Target, the UPF0102 protein Sden_0272 from Shewanella denitrificans: MTTGQEAEQLARTYLEKQGLEYVAHNVRYPFGELDLVMRHQDFWVFVEVKFRTNTQFGGALQAIRPKQIQRIRKAANHYLQLNKINAPCRFDVLAIDGLQINWLQGCF

Starting design, an 86-residue minibinder: MRITPKQLKEIVKKADEAYFSARFGNALFFVEDIVYLIGLDGSALALDRETAKYKVKKNGAKRMSKKEAIKTAKKIKKNIRKLEAQ

The predicted pose of the binder on its target:
Amino acid sequence: MTTGQEAEQLARTYLEKQGLEYVAHNVRYPFGELDLVMRHQDFWVFVEVKFRTNTQFGGALQAIRPKQIQRIRKAANHYLQLNKINAPCRFDVLAIDGLQINWLQGCF
Amino acid sequence: MRITPKQLKEIVKKADEAYFSARFGNALFFVEDIVYLIGLDGSALALDRETAKYKVKKNGAKRMSKKEAIKTAKKIKKNIRKLEAQ
Repeated sequence: MTTGQEAEQLARTYLEKQGLEYVAHNVRYPFGELDLVMRHQDFWVFVEVKFRTNTQFGGALQAIRPKQIQRIRKAANHYLQLNKINAPCRFDVLAIDGLQINWLQGCF
Repeated sequence: MRITPKQLKEIVKKADEAYFSARFGNALFFVEDIVYLIGLDGSALALDRETAKYKVKKNGAKRMSKKEAIKTAKKIKKNIRKLEAQ
């Protein structure tokens, strides 16, 4: 059985194979959380890891809710400020469904 | 979260706006209150319109004509079928 921690480890391993550098995981603030923090070229990449996603016709795609997006953006901004990072960032989603990995770059 | 070629065809048919982000290799199709962000491999995520508009502006995604959107969808469909054959 795959837990959220196992899903994040799979996501990290996959992204490292794609050439991204690992920085941190499970960065938590009262106002938001970051699953994975990675680097790619000049970008700081904040990756939201989705596990056991479902596809349904007509509404087949899980939406990422605006409230969740807001929480992720707030957490990322805080992370960048605390670490005095002055570089571009992007937000990726990596969805794991069994053996299938779907990586969407720059989603929001 | 991979869409089917049938789902993609319907999305393109119904979209009132479409954009392509060359930098991230994904297309956005605006359908009423839902925006479908679709990667070249068919990976897909649904976004609200406000979030998608912000992304388009921030990342400099280029607006596609209807003809360009159809061409992009054909490329995505081809890639989906290729991945399913592996």

The site spanned a target loop around F57 to I64, a helix bearing P66, I69 and R73, and the C-terminal stretch from N102 onward, along with nearby F43 and R90. The binder's fourth strand lay between the loop and the C-terminal stretch, its second helix met the target helix, and its F24 reached target F43 and R90. Below, residues belong to the binder unless marked as the target's, and the template is the best design at that point.

Nothing was measured in a laboratory; structures and effects alike came from computational prediction.

## Candidate 1

I3F/L37I/S43K had a strongly negative predicted effect, leaving no reliable binding pose. In the template, L37 rested against target L104 and C107, S43 hydrogen-bonded to target N102, and I3 had no steady partner. A long, charged lysine may have been unable to replace serine's short-range bond, although branching near the backbone at position 37 could also have disturbed the fit.

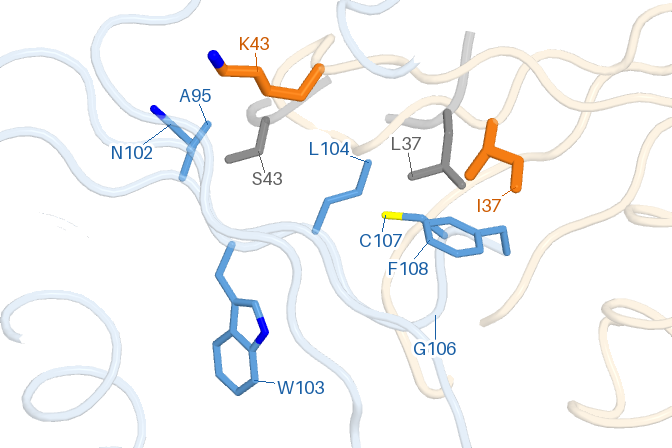
S43K and L37I are shown with old side chains in gray, new ones in orange, and target residues, including N102, L104 and C107, in blue. These views use one predicted model apiece and draw its polar contacts as dashes; the discussion ignores those that don't recur across predictions.

## Candidate 2

The predicted effect of R23K/L45I/D48E was about neutral, and the template was kept. K23 still met target F43, and E48 still met target P66. On the fourth strand, I45 retained target C107 while trading target I64 for V93 and L104. Each swap preserved charge or hydrophobic character, which probably explained the tolerance.

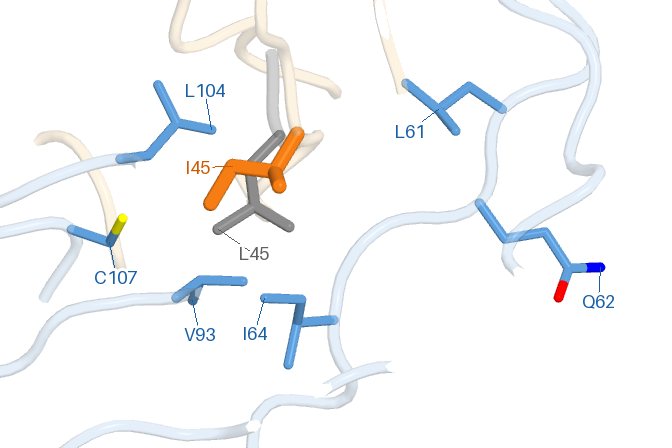
L45I is shown among target I64, V93, L104 and C107.

## Candidate 3

N26A/A44L/D48G was heavily disfavored by the calculation, and the binder could not be placed with confidence. Alanine lacked the amide through which N26 had hydrogen-bonded to the backbone of target Q105. Leucine may have crowded target L61, where the small A44 had fitted, and glycine removed the side chain that had met target P66.

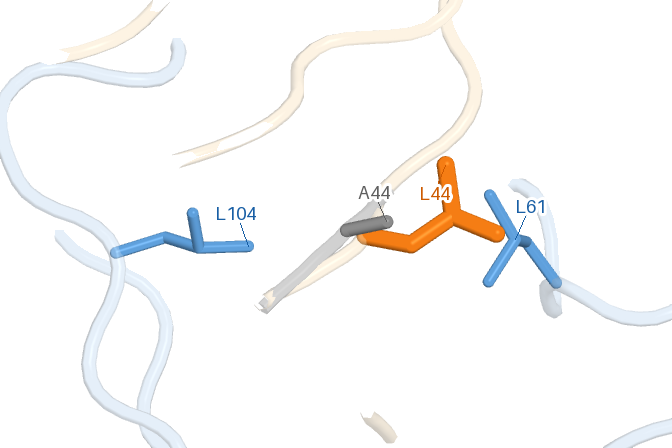
A44L is overlaid on the template's pose beside target L61 and L104.

## Candidate 4

By the model, L37M/L45F/L47M was far less likely to bind. No dependable pose emerged. These strand leucines had faced a hydrophobic patch, with L37 against target L104 and C107, L45 against target I64 and C107, and L47 at the margin. All replacements were hydrophobic too, suggesting that the patch was sensitive to shape.

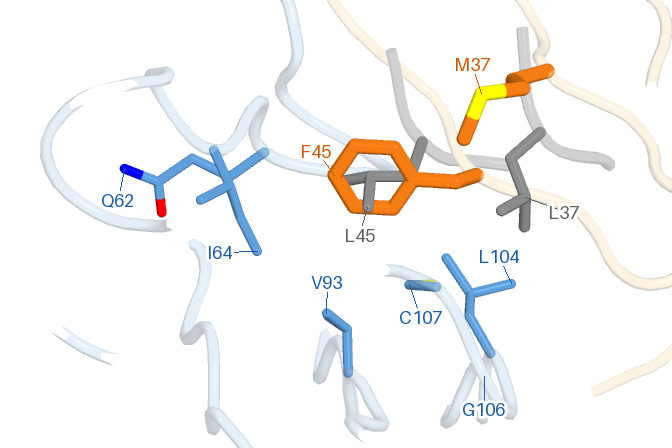
L45F and L37M appear with target I64, V93, L104 and C107.

## Candidate 5

The calculation strongly disfavored R2Q/F24M/L47M and left its placement uncertain. R2 and L47 had only grazed the target, whereas the loop residue F24 had lain against target F43, R90, Q105 and G106. Losing its flat ring was a plausible cause, though L47M, shared with the preceding candidate, could not be excluded.

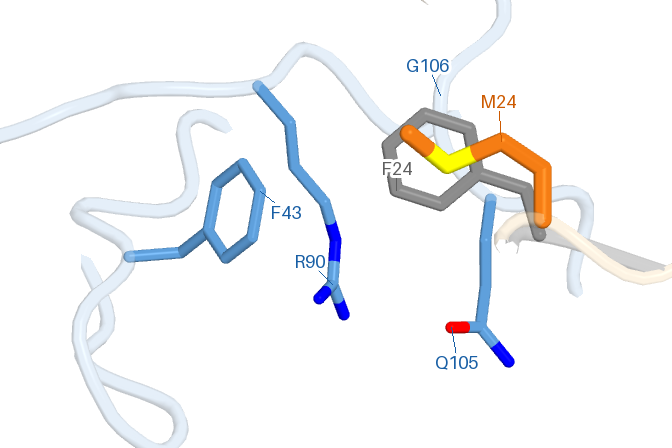
F24M is overlaid on the template's pose with target F43, R90, Q105 and G106.

## Candidate 6

For F24Y/L37A/I38R, the predicted effect was large and negative, with no credible pose. Tyrosine added a hydroxyl to the ring beside target F43, alanine shortened the side chain covering target L104 and C107, and arginine introduced charge where I38 had brushed target L104. Any of these could have impaired nonpolar packing.

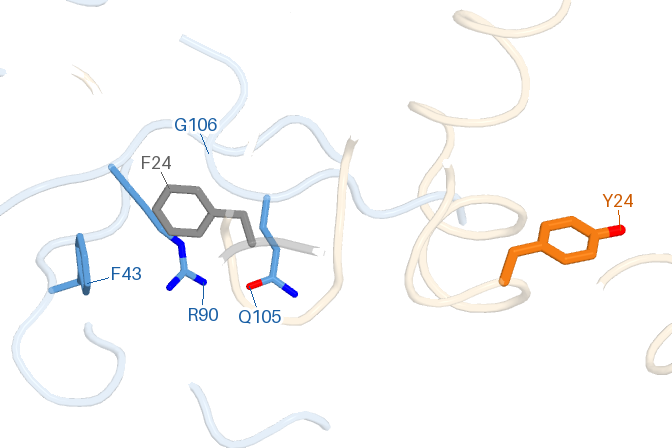
F24Y is laid onto the template's pose near target F43, R90, Q105 and G106.

## Candidate 7

M1H/D48E/K55L made the design much less likely to bind, by the model, and its position was unresolved. M1 had made only glancing contacts, and D48E had been tolerated in candidate 2. Suspicion therefore fell on K55L in the second helix, since leucine could not reproduce lysine's hydrogen bond to the backbone of target G106.

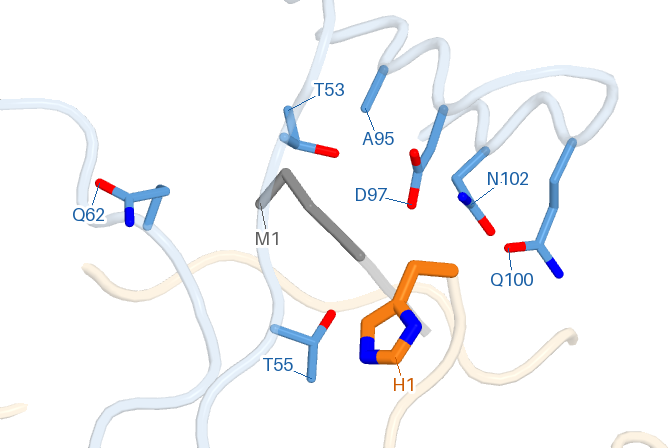
M1H is overlaid on the template's pose near target T53, T55, Q62 and N102.

## Candidate 8

F20Y/N59H/K77M was favored by the calculation and became the template. On the second helix, N59 had only skimmed target G106, whereas H59 settled against it, perhaps because a flat ring suited the exposed backbone of a glycine. L45 also gained contact with target V93. Positions 20 and 77 had no steady target partners before or after, but indirect contributions remained possible.

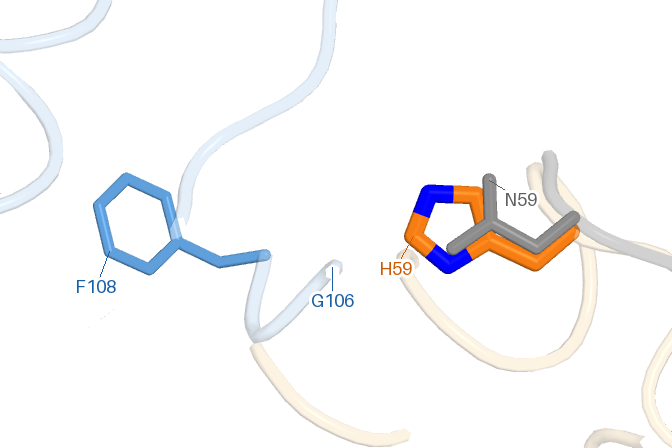
N59H is shown beside target G106 and F108.

## Candidate 9

Against the new template, N26T/G39W/K55Y had a sharply negative predicted effect and yielded no reliable pose. N26 and K55 had hydrogen-bonded to the backbone of target Q105 and G106, respectively, and their replacements probably had unsuitable reach or geometry. Tryptophan also added considerable bulk where G39 had sat near target L104.

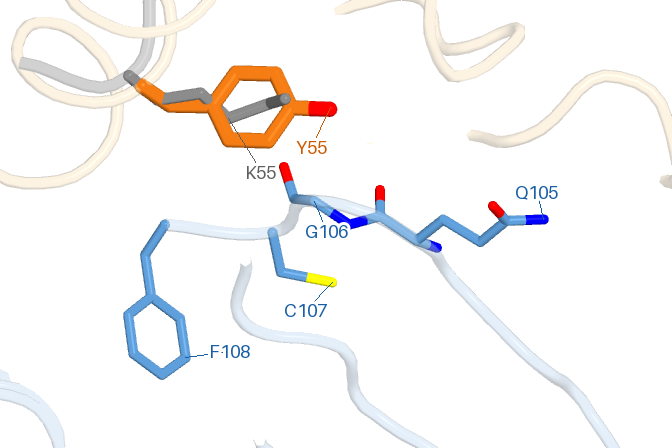
K55Y is laid onto the template's pose beside target Q105, G106, C107 and F108.

## Candidate 10

L45R/D48W/K55E was far less likely to bind, according to the model, which found no convincing arrangement. Arginine put a charge where L45 had nestled among target I64, V93 and C107, a probably costly burial. Glutamate could not donate K55's hydrogen bond to target G106, and tryptophan enlarged the loop residue facing target P66.

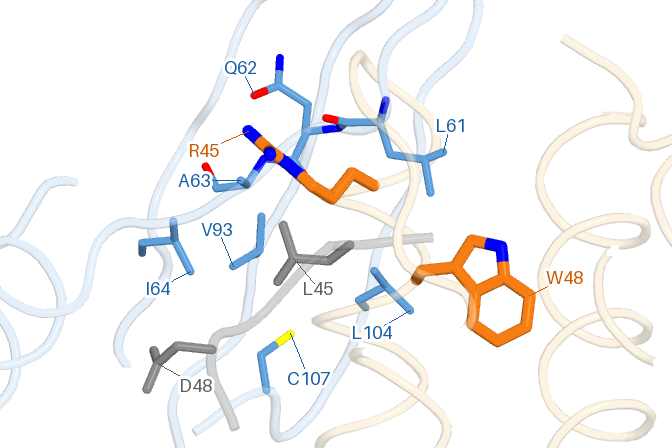
L45R and D48W are overlaid on the template's pose with target A63, I64, V93 and C107.

## Candidate 11

With F24G/S43N/T51L, the predicted effect was strongly negative and the pose uncertain. Glycine removed the entire side chain that had met target F43 and R90, and may have loosened the loop. The other swaps enlarged two small hydroxyl-bearing residues, S43 beside target N102 and T51 against target I69, so the cause could not be isolated.

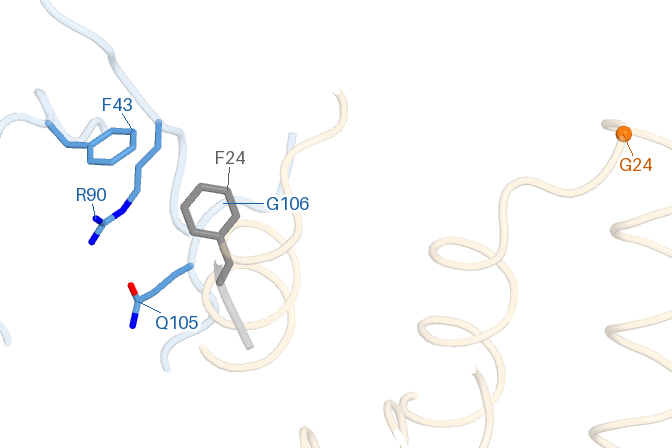
F24G is shown on the template's pose with target F43, R90, Q105 and G106.

## Candidate 12

The calculation heavily disfavored F24N/S43M/D48F, giving no trustworthy placement. Asparagine offered a small polar group where the F24 ring had met target F43, methionine lacked the hydroxyl that had bonded to target N102, and phenylalanine added bulk beside target P66. The result was again consistent with a need for phenylalanine at 24, serine at 43, or both.

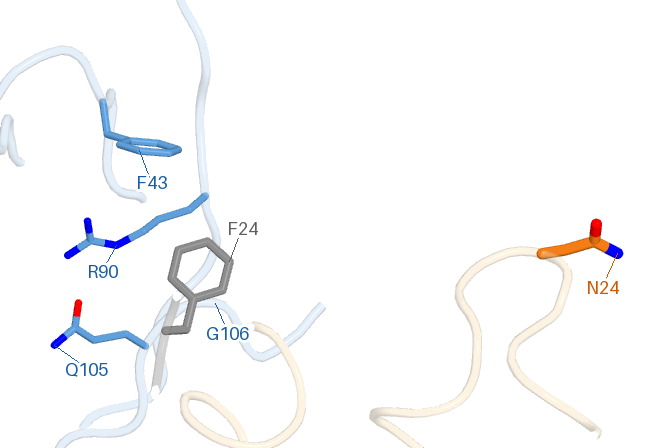
F24N is overlaid on the template's pose among target F43, R90, Q105 and G106.

## Candidate 13

R2K/R23F/I38F had a large negative predicted effect. F23 kept the contact with target F43, and F38, like I38, only brushed target L104. The N-terminal contacts shifted: position 2 grazed target G59 and A60 instead of Q100 and N102, and I3 gained target L61. L45 lost target V93, but these modest changes did not clearly explain so large a decline.

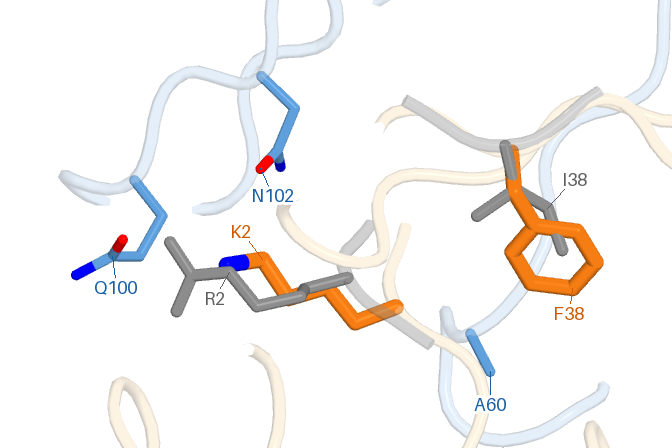
R2K and I38F appear with target A60, Q100 and N102.

## Candidate 14

By the model, D16T/S21D/R63K was more likely to bind, and all three swaps entered the template. D21, on the first strand, gained a faint contact with target G106. Positions 16 and 63 remained without steady partners, and L37 lost its contact with target L104. The contacts did not account for the gain, which may have reflected the binder's own fold or charge distribution.

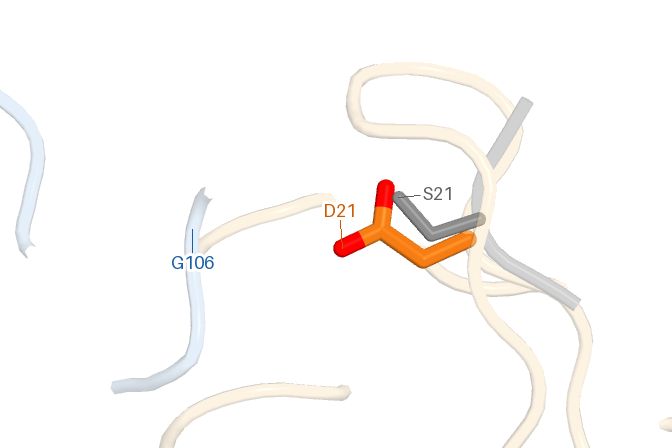
S21D is shown next to target G106.

## Candidate 15

D21N/F24V/A46S was strongly disfavored by the calculation relative to the updated template. V24 kept only target Q105, losing target F43, R90 and G106. A46 had rested against target L61 and A63 and formed backbone hydrogen bonds with target Q62 and I64; S46 retained just the bond to Q62. N21 lost the light touch on target G106, while L37 regained target L104. Reduced packing at 24 and disrupted backbone pairing at 46 both plausibly contributed.

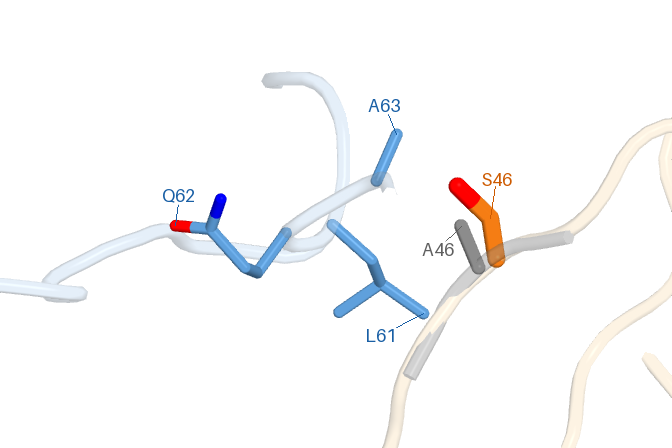
A46S is shown alongside target L61, Q62 and A63.

## Candidate 16

Q7E/Y54F/K55M left the design much less likely to bind, by the model. Packing persisted: E7 met target F57, F54 met target R73, M55 met target C107 and F108, and L37 regained target L104. However, the hydrogen bonds from Q7 and K55 to the backbone of target F57 and G106 disappeared. Neither replacement was a suitable donor, suggesting that extra nonpolar contact could not compensate.

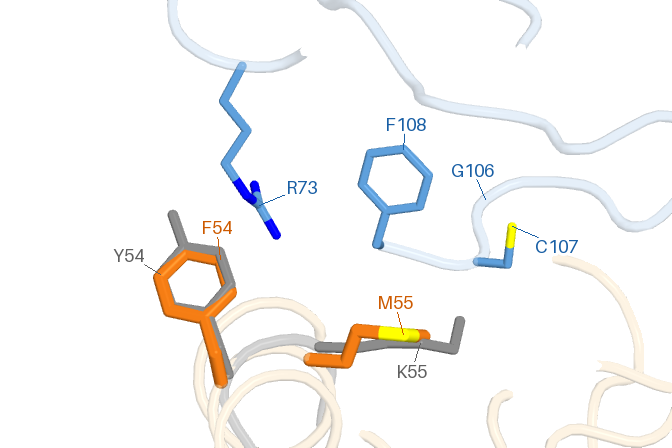
K55M and Y54F appear with target R73, G106, C107 and F108.

## Candidate 17

The predicted effect of G39R/L47F/K55E was strongly negative. New contacts did form: R39 lay against target L104, F47 pressed on target I64, I69 and C107, and E55 made a salt bridge with target R73 and touched F108. Yet the second helix lost K55's hydrogen bond to target G106, along with the contacts of T51, Y54 and H59 with target I69, R73 and G106, respectively. Added bulk or the charge reversal may have displaced that helix.

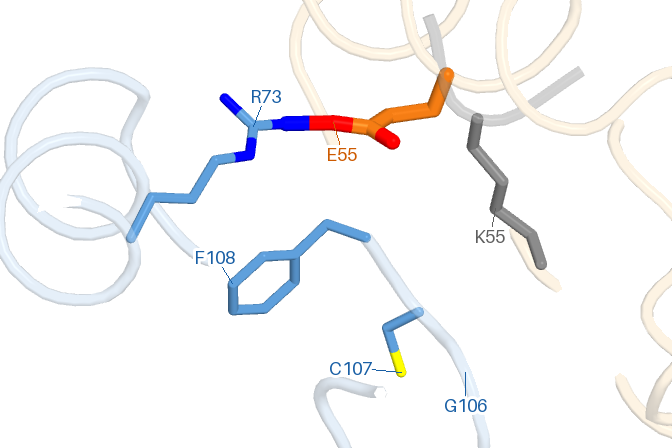
K55E is shown with target R73, G106, C107 and F108.

## Final design and site preferences

The best design was candidate 14, which carried D16T/F20Y/S21D/N59H/R63K/K77M. By the model, it was far more likely to bind than the starting design, and its interface was predicted with confidence.

Final sequence: MRITPKQLKEIVKKATEAYYDARFGNALFFVEDIVYLIGLDGSALALDRETAKYKVKKHGAKKMSKKEAIKTAKKIMKNIRKLEAQ

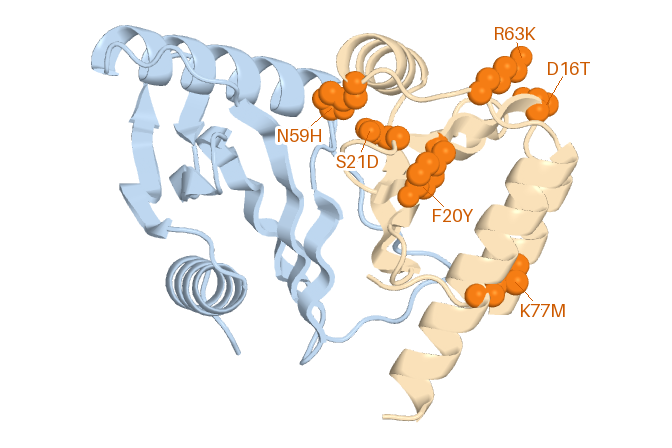
The final complex is shown with the target in pale blue, the binder in pale orange, and side chains that differ from the start as orange spheres.

Because swaps always came in groups, preferences at single positions remained inferences. The predictions favored an aliphatic residue at 45, leucine or possibly isoleucine, against target V93 and C107, supported by L37. They favored small residues at 44 and 46 beside target L61, with the A46 backbone paired to target Q62 and I64, and phenylalanine at 24 against target F43 and R90.

Around this core, they favored keeping the hydrogen bonds from Q7, N26 and K55 to the backbone of target F57, Q105 and G106, and between S43 and target N102. D48, T51 and Y54 lined the target helix, and H59 added contact with target G106. Candidates that removed these hydrogen bonds, replaced F24, or put bulk or charge on the contacting strands were disfavored, even when new contacts formed. The predicted gains came from swaps at the rim and away from the interface that left the core residues in place.